# A nanobody against a halobacterial DUF424 protein

A glutamine on a strand of the target, a DUF424 domain-containing protein from Halobacteria, lay where CDR1 and CDR2 of the starting nanobody met. CDR3 reached across to a helix and an acidic loop. All structures and binding effects here were model predictions, and experiments might show something different.

Target sequence: MTDDEGTDAPADAKLLLTERETEEGLLVSVCDADVLGETFEDGELSLSVTEEFYGGDSASTEAVAASLARCDTANLVGEMAVEIAIDEGFVDEANVLDIDGTRHAQLLWM

Starting nanobody: QVQLVESGGGLVQAGGSLRLSCAASGFTFIYAFTYWYRQAPGKEREWVAAISSITGVPRYADSVKGRFTISRDNAKNTVYLQMNSLKPEDTAVYYCNVLRPEVSPEPEKYWGQGTQVTVSA

This is the structural model for those sequences.
Amino acid sequence: MTDDEGTDAPADAKLLLTERETEEGLLVSVCDADVLGETFEDGELSLSVTEEFYGGDSASTEAVAASLARCDTANLVGEMAVEIAIDEGFVDEANVLDIDGTRHAQLLWM
Amino acid sequence: QVQLVESGGGLVQAGGSLRLSCAASGFTFIYAFTYWYRQAPGKEREWVAAISSITGVPRYADSVKGRFTISRDNAKNTVYLQMNSLKPEDTAVYYCNVLRPEVSPEPEKYWGQGTQVTVSA
Repeated sequence: MTDDEGTDAPADAKLLLTERETEEGLLVSVCDADVLGETFEDGELSLSVTEEFYGGDSASTEAVAASLARCDTANLVGEMAVEIAIDEGFVDEANVLDIDGTRHAQLLWM
Repeated sequence: QVQLVESGGGLVQAGGSLRLSCAASGFTFIYAFTYWYRQAPGKEREWVAAISSITGVPRYADSVKGRFTISRDNAKNTVYLQMNSLKPEDTAVYYCNVLRPEVSPEPEKYWGQGTQVTVSA
């Protein structure tokens, strides 16, 4: 019997999405749920995935893609979050930051 | 406490160049989006350029594309705006502003005195 749990199913419930209206436009924050609360360091760089900023609602891949398509700015942390942006053509893979075993990308549509 | 200091403005003849600096303090690390805005007398403030400090990917308003280049030096916590082929229409006070998503969900709203750029015909 194959052990199919988690292998064939989308991990949509493992993404956290926050949308904030600001004076500068729509700000979107997305992270993989498993990086929430982590700090990633590489030399002088340090990225903290704080619950205050990234602790949004569980979201599907489709909901994340929709938010990223209409944002003015976005921050993305994690393999799944960044891969959505790459797959949608929002982020060039060459512009993704690899830091301490995770990936970080930013969108700037202004 | 975060502080932003713009510098590098001055008087230059049309066709000339200036380099503006936006130096930030109070950051430990740089994950910010940095924006340059300008405001000419009697006009509303307009966006000029922006850069992601992490990736270095820049964006420009159409009015400056091809003439201005934004860049960053993360080690010095400084963002630069190289302005080439300046026109009298570029005359304005230039301000920088940052969005710090790691520390605050809202953009940092600091509109200090800015740096004056004056382009004579």

Numbering is sequential along each chain, with no antibody scheme. Each step was made on the template, the best design up to that point, and compared with it.

## CDR1 and the ends of the interface

The first step was F29L in CDR1, and the predicted grip on the target neither tightened nor loosened. Neither side chain made steady contact, which probably explains the tolerance. The binder's P105 and P107 lost packing on target F53 and E24 respectively, at no evident cost. The template stayed as it was.

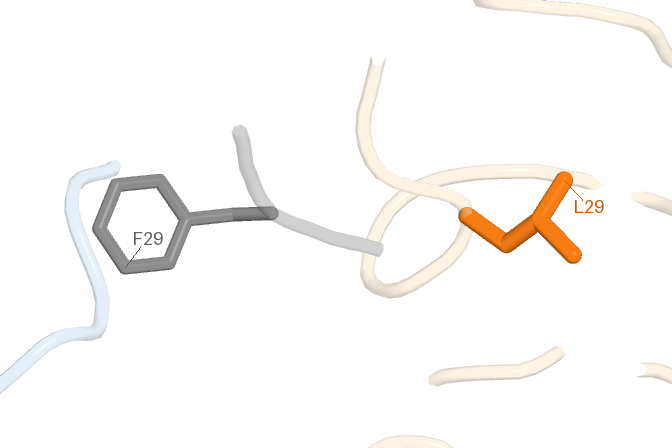
F29L, with no target residue near enough to draw; close-ups show old side chains in gray, new ones in orange and target residues in blue. In every panel, a dashed line is a polar contact in that particular model; the text goes by what most predictions agree on, which may be fewer bonds.

With Y31F in CDR1 and K109V in CDR3, predicted affinity went up. F31 gave up the tyrosine's hydrogen bond to the backbone of target S46, but kept its packing on S46 and L47 and its backbone hydrogen bond to Q106, the central glutamine. It also reached target H104. V109 replaced a salt bridge to target E23 with packing. Exposed polar bonds often gain little because water competes for them, though neither substitution could be credited alone. Both entered the template.

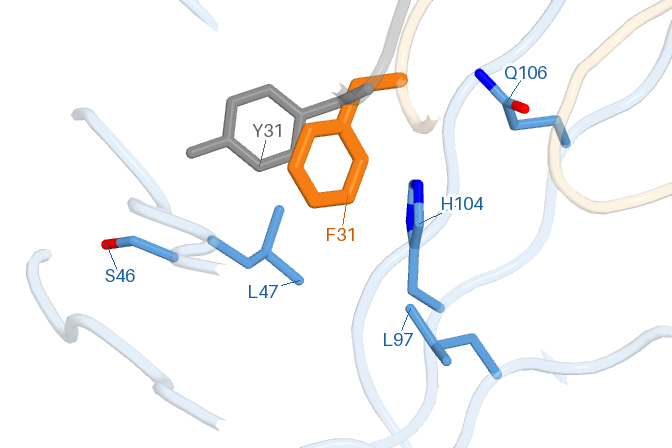
Y31F among target S46, L47, L97, H104 and Q106.

## CDR2 and the central strand

T55Y in CDR2, together with P107M in CDR3, lowered predicted binding. Y55 traded the threonine's hydrogen bond to the backbone of target Q106 for one to the backbone of V96, and packed on N95, V96 and L97. P107 had rested on target R20, T22 and L27, whereas methionine found no steady contact. Either loss could have outweighed the new packing, and the pair was dropped.

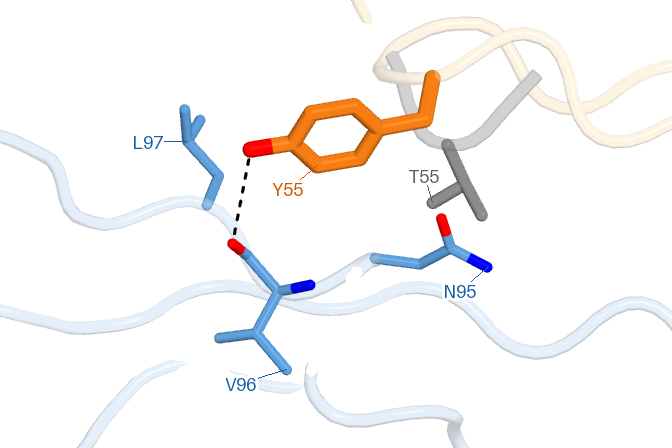
T55Y beside target N95, V96 and L97.

The modelled grip of the CDR1 variant F33L loosened. Phenylalanine had spanned target T73, Q106 and L108, but leucine reached only T73 and Q106. The binder's I54 and L99 also lost packing. A broad ring seemed to fill this surface better than a shorter, branched chain, so F33 stayed.

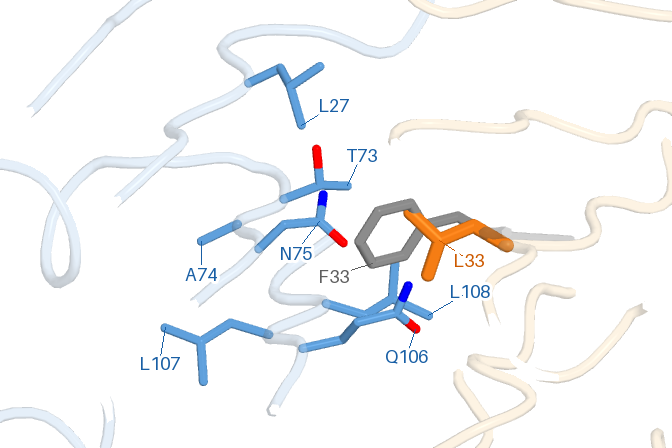
F33L facing target T73, Q106 and L108.

When F33L was paired with V109Y, predicted affinity fell steeply. The model could not place this binder with confidence, so no new contacts could be read. Because F33L alone had cost less, a bulky tyrosine beside target E23 may have added to the harm. Neither substitution was kept.

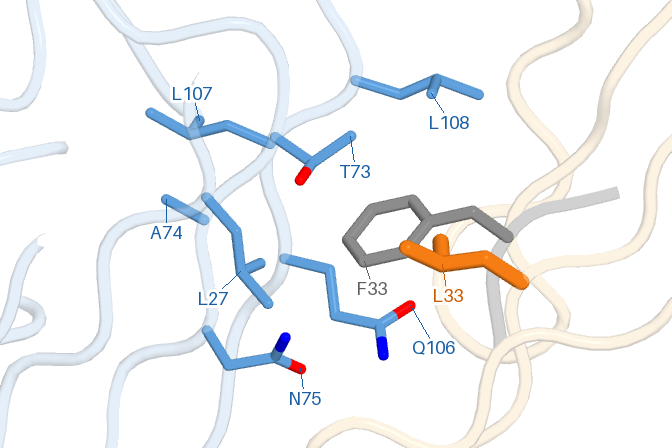
F33L in the variant also carrying V109Y, near target T73, Q106 and L108.

Y35S in CDR1 sharply lowered predicted binding and was set aside. The tyrosine had packed on target E24, L108 and M110, linking the acidic loop to the end of the central strand. Serine is probably too short to bridge them, although the variant's pose was too uncertain to confirm this.

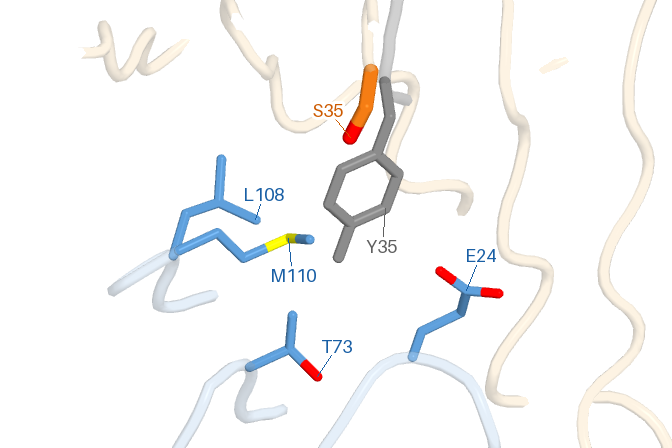
Y35S with target E24, T73, L108 and M110.

## CDR3 between the helix and the acidic loop

With V57A in CDR2 and E102R in CDR3, the computed grip loosened greatly. V57 had only grazed target N95 and L108, while E102 had packed on F53 and Y54 in the target helix and hydrogen-bonded to Y54 and N75. Replacing that carboxylate with a long, positive side chain was the likelier cause, but the substitutions were not separated and no reliable pose emerged. The template was unchanged.

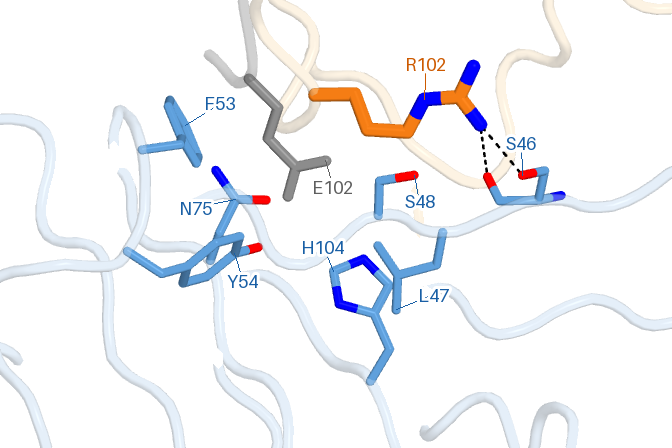
E102R near target F53, Y54, N75 and H104.

Predicted affinity went down for P101F with P107Y. P101 had sat against target L27, F53 and N75, and P107 against R20, T22 and L27. Two large rings may have crowded this patch, or the loop may have missed the stiffness of proline. The pose was too doubtful to tell, and both prolines stayed.

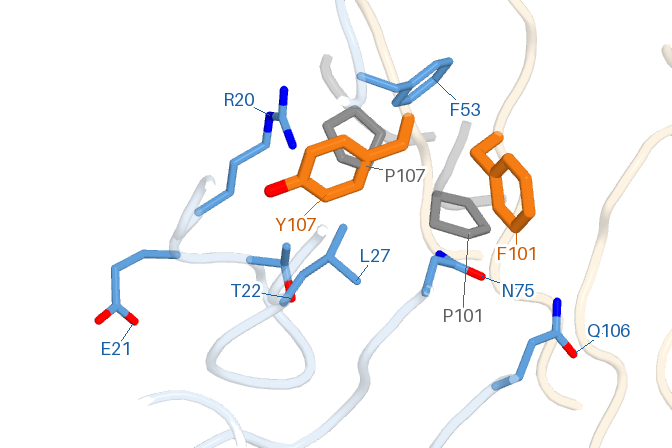
P101F and P107Y around target R20, T22, L27, F53 and N75.

The CDR3 substitution S104G raised predicted binding. Serine had packed on target E52, whereas glycine only brushed E52 and F53. The binder's neighboring P105 now packed on E52 and made a backbone hydrogen bond to target R20. Glycine, which permits unusual backbone angles, may have let the loop settle closer. It joined the template.

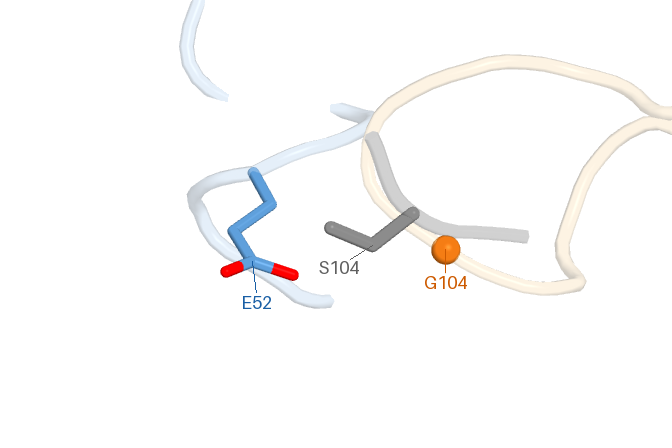
S104G next to target E52.

The predicted grip of the CDR3 variant L99S loosened severely. Leucine had packed on target T22 and E24, and serine held neither. The binder's framework residue Y37 also lost its hydrogen bond and packing with E24, and binder E102 exchanged its bond to target N75 for one to H104. Leucine's nonpolar bulk seemed to support the surrounding contacts, and it was retained.

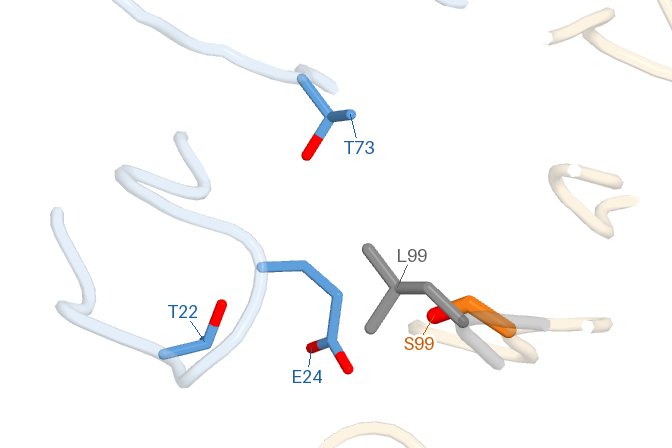
L99S near target T22, E24 and T73.

Predicted affinity for V109E went down. Valine had packed on target E23. Glutamate touched both E23 and E24 but brought a negative charge close to theirs, and binder Y37 again lost its hold on E24. Repulsion was the likely explanation, so V109 remained.

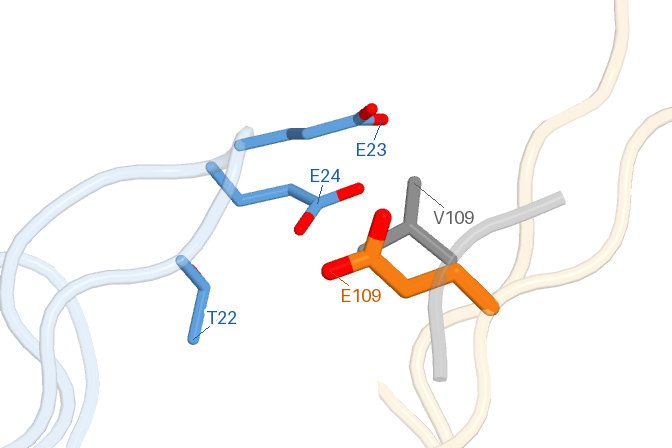
V109E beside target T22, E23 and E24.

## Around the rim and the central glutamine

S53G in CDR2 and P101I in CDR3 together raised predicted binding. Serine had scarcely met target Q106, while G53 made a backbone hydrogen bond to it. I101 kept the packing on target F53 and N75 but lost L27, and the binder's E106 gained a salt bridge to target R20. The new polar bonds might explain the gain, which could not be assigned to either substitution. Both were carried forward.

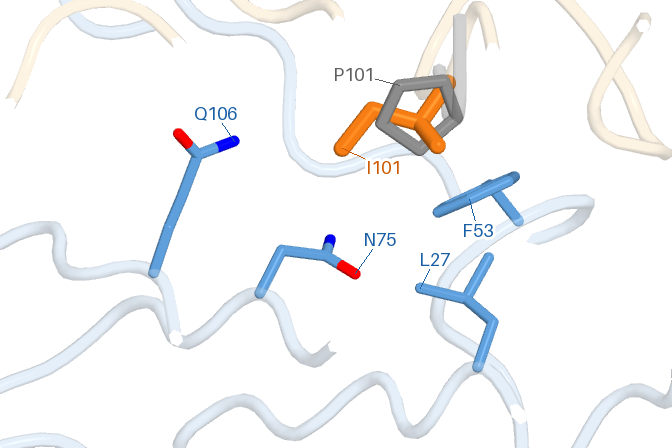
P101I among target L27, F53, N75 and Q106.

With I30T in CDR1, the modelled grip tightened. Isoleucine had packed on target L45, and the smaller, more polar threonine hardly touched it. The contacts did not explain this gain. T30 became part of the template.

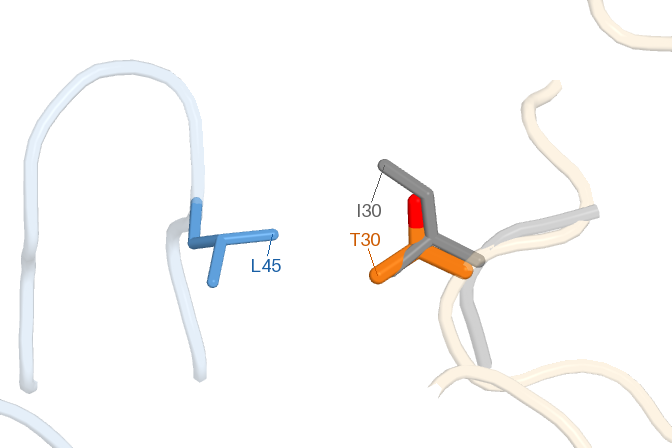
I30T beside target L45.

Predicted affinity for G104D went down. Where glycine had only skimmed the helix, aspartate hydrogen-bonded to target T50 and packed on E52, placing like charges together. Binder P105 lost both its packing on E52 and its backbone bond to target R20. The new hydrogen bond apparently could not repay these costs, and glycine stayed.

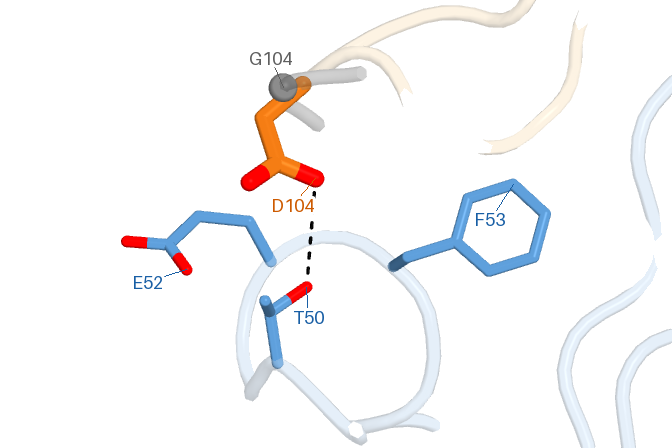
G104D with target T50, E52 and F53.

In CDR2, S52T raised predicted binding. Serine had made only glancing contact with target Q106 and L108, while threonine packed on both. Its extra methyl group plausibly filled a small gap without sacrificing the hydroxyl. Although binder I54 and T55 lost packing on target L97 and N95 respectively, this variant became the template.

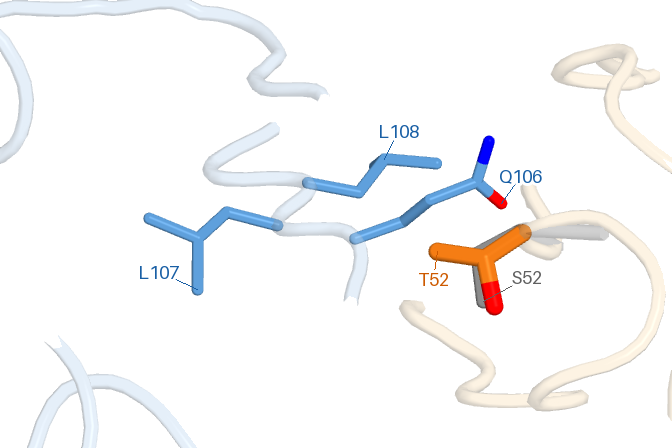
S52T against target Q106, L107 and L108.

## CDR3 along the arginine and the helix

The computed grip of the P107D variant loosened. Proline had packed on target R20 and L27, but aspartate made no steady contact, even with the oppositely charged arginine. R20 also lost its backbone bond from binder P105 and its salt bridge with binder E106. Proline probably held this stretch in a shape that presented those neighbors, and it was kept.

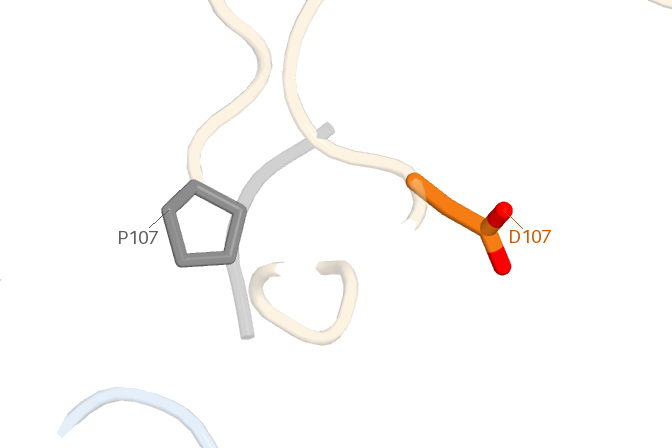
P107D, with no target residue near enough to draw.

Predicted affinity dropped sharply for T52V with P107N. V52 packed on target Q106 and L108 as threonine had. N107 lost the proline's contacts, and the bonds from binder P105 to target R20 and from binder E102 to target Y54 disappeared. This pointed toward position 107, though a cost from losing the hydroxyl at 52 could not be excluded. The pair was discarded.

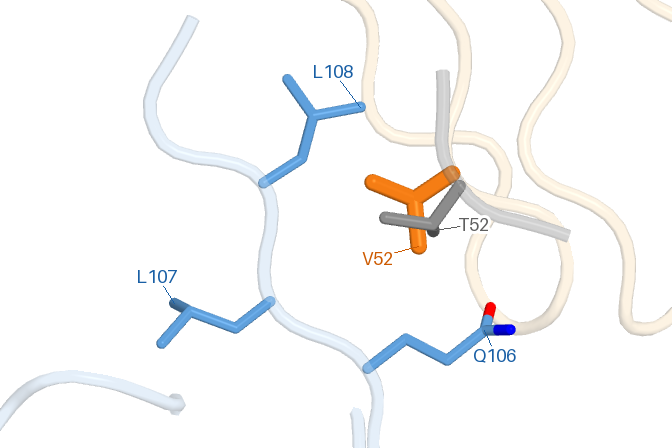
T52V against target Q106, L107 and L108.

G104T lowered predicted binding. Threonine packed on target E52, which glycine had only brushed, and binder N97 gained a hydrogen bond to target E24. These contacts did not account for the decline. Serine, aspartate and threonine had all fared worse than glycine, suggesting that the loop needed room or backbone freedom here. G104 stayed.

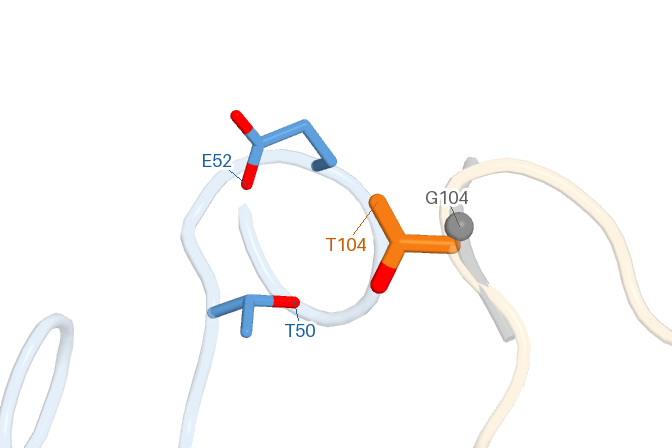
G104T near target T50 and E52.

## The whole interface

The best design was the template reached with S52T, carrying I30T, Y31F, S52T, S53G, P101I, S104G and K109V. It was predicted to bind far better than the start, with a confidently modelled interface.

Final nanobody: QVQLVESGGGLVQAGGSLRLSCAASGFTFTFAFTYWYRQAPGKEREWVAAITGITGVPRYADSVKGRFTISRDNAKNTVYLQMNSLKPEDTAVYYCNVLRIEVGPEPEVYWGQGTQVTVSA

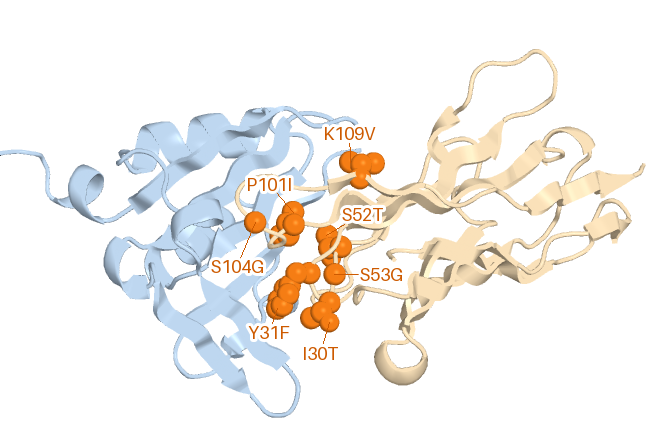
The final complex, with the target pale blue, the binder pale orange and side chains that differ from the start as orange spheres.

Along the target strand bearing Q106 and L108, and at M110 just beyond it, the predictions favored aromatic rings at binder positions 33 and 35 and a threonine at 52. Binder F31 and G53 offered backbone hydrogen bonds to Q106, though each arrived with a partner substitution. At the rim, threonine was preferred to isoleucine at 30.

Against the target's T22, E23 and E24, they favored nonpolar packing from binder L99 and V109. Toward the helix and R20, the preferred CDR3 had isoleucine at 101, glutamate at 102, glycine at 104 and proline at 107, with the evidence for 101 and 102 coming only from paired substitutions.

The changes to avoid, according to the predictions, were shrinking binder residues 33, 35 or 99, placing acids beside target E23, E24 or E52, adding a side chain at binder position 104, and replacing the binder's P107.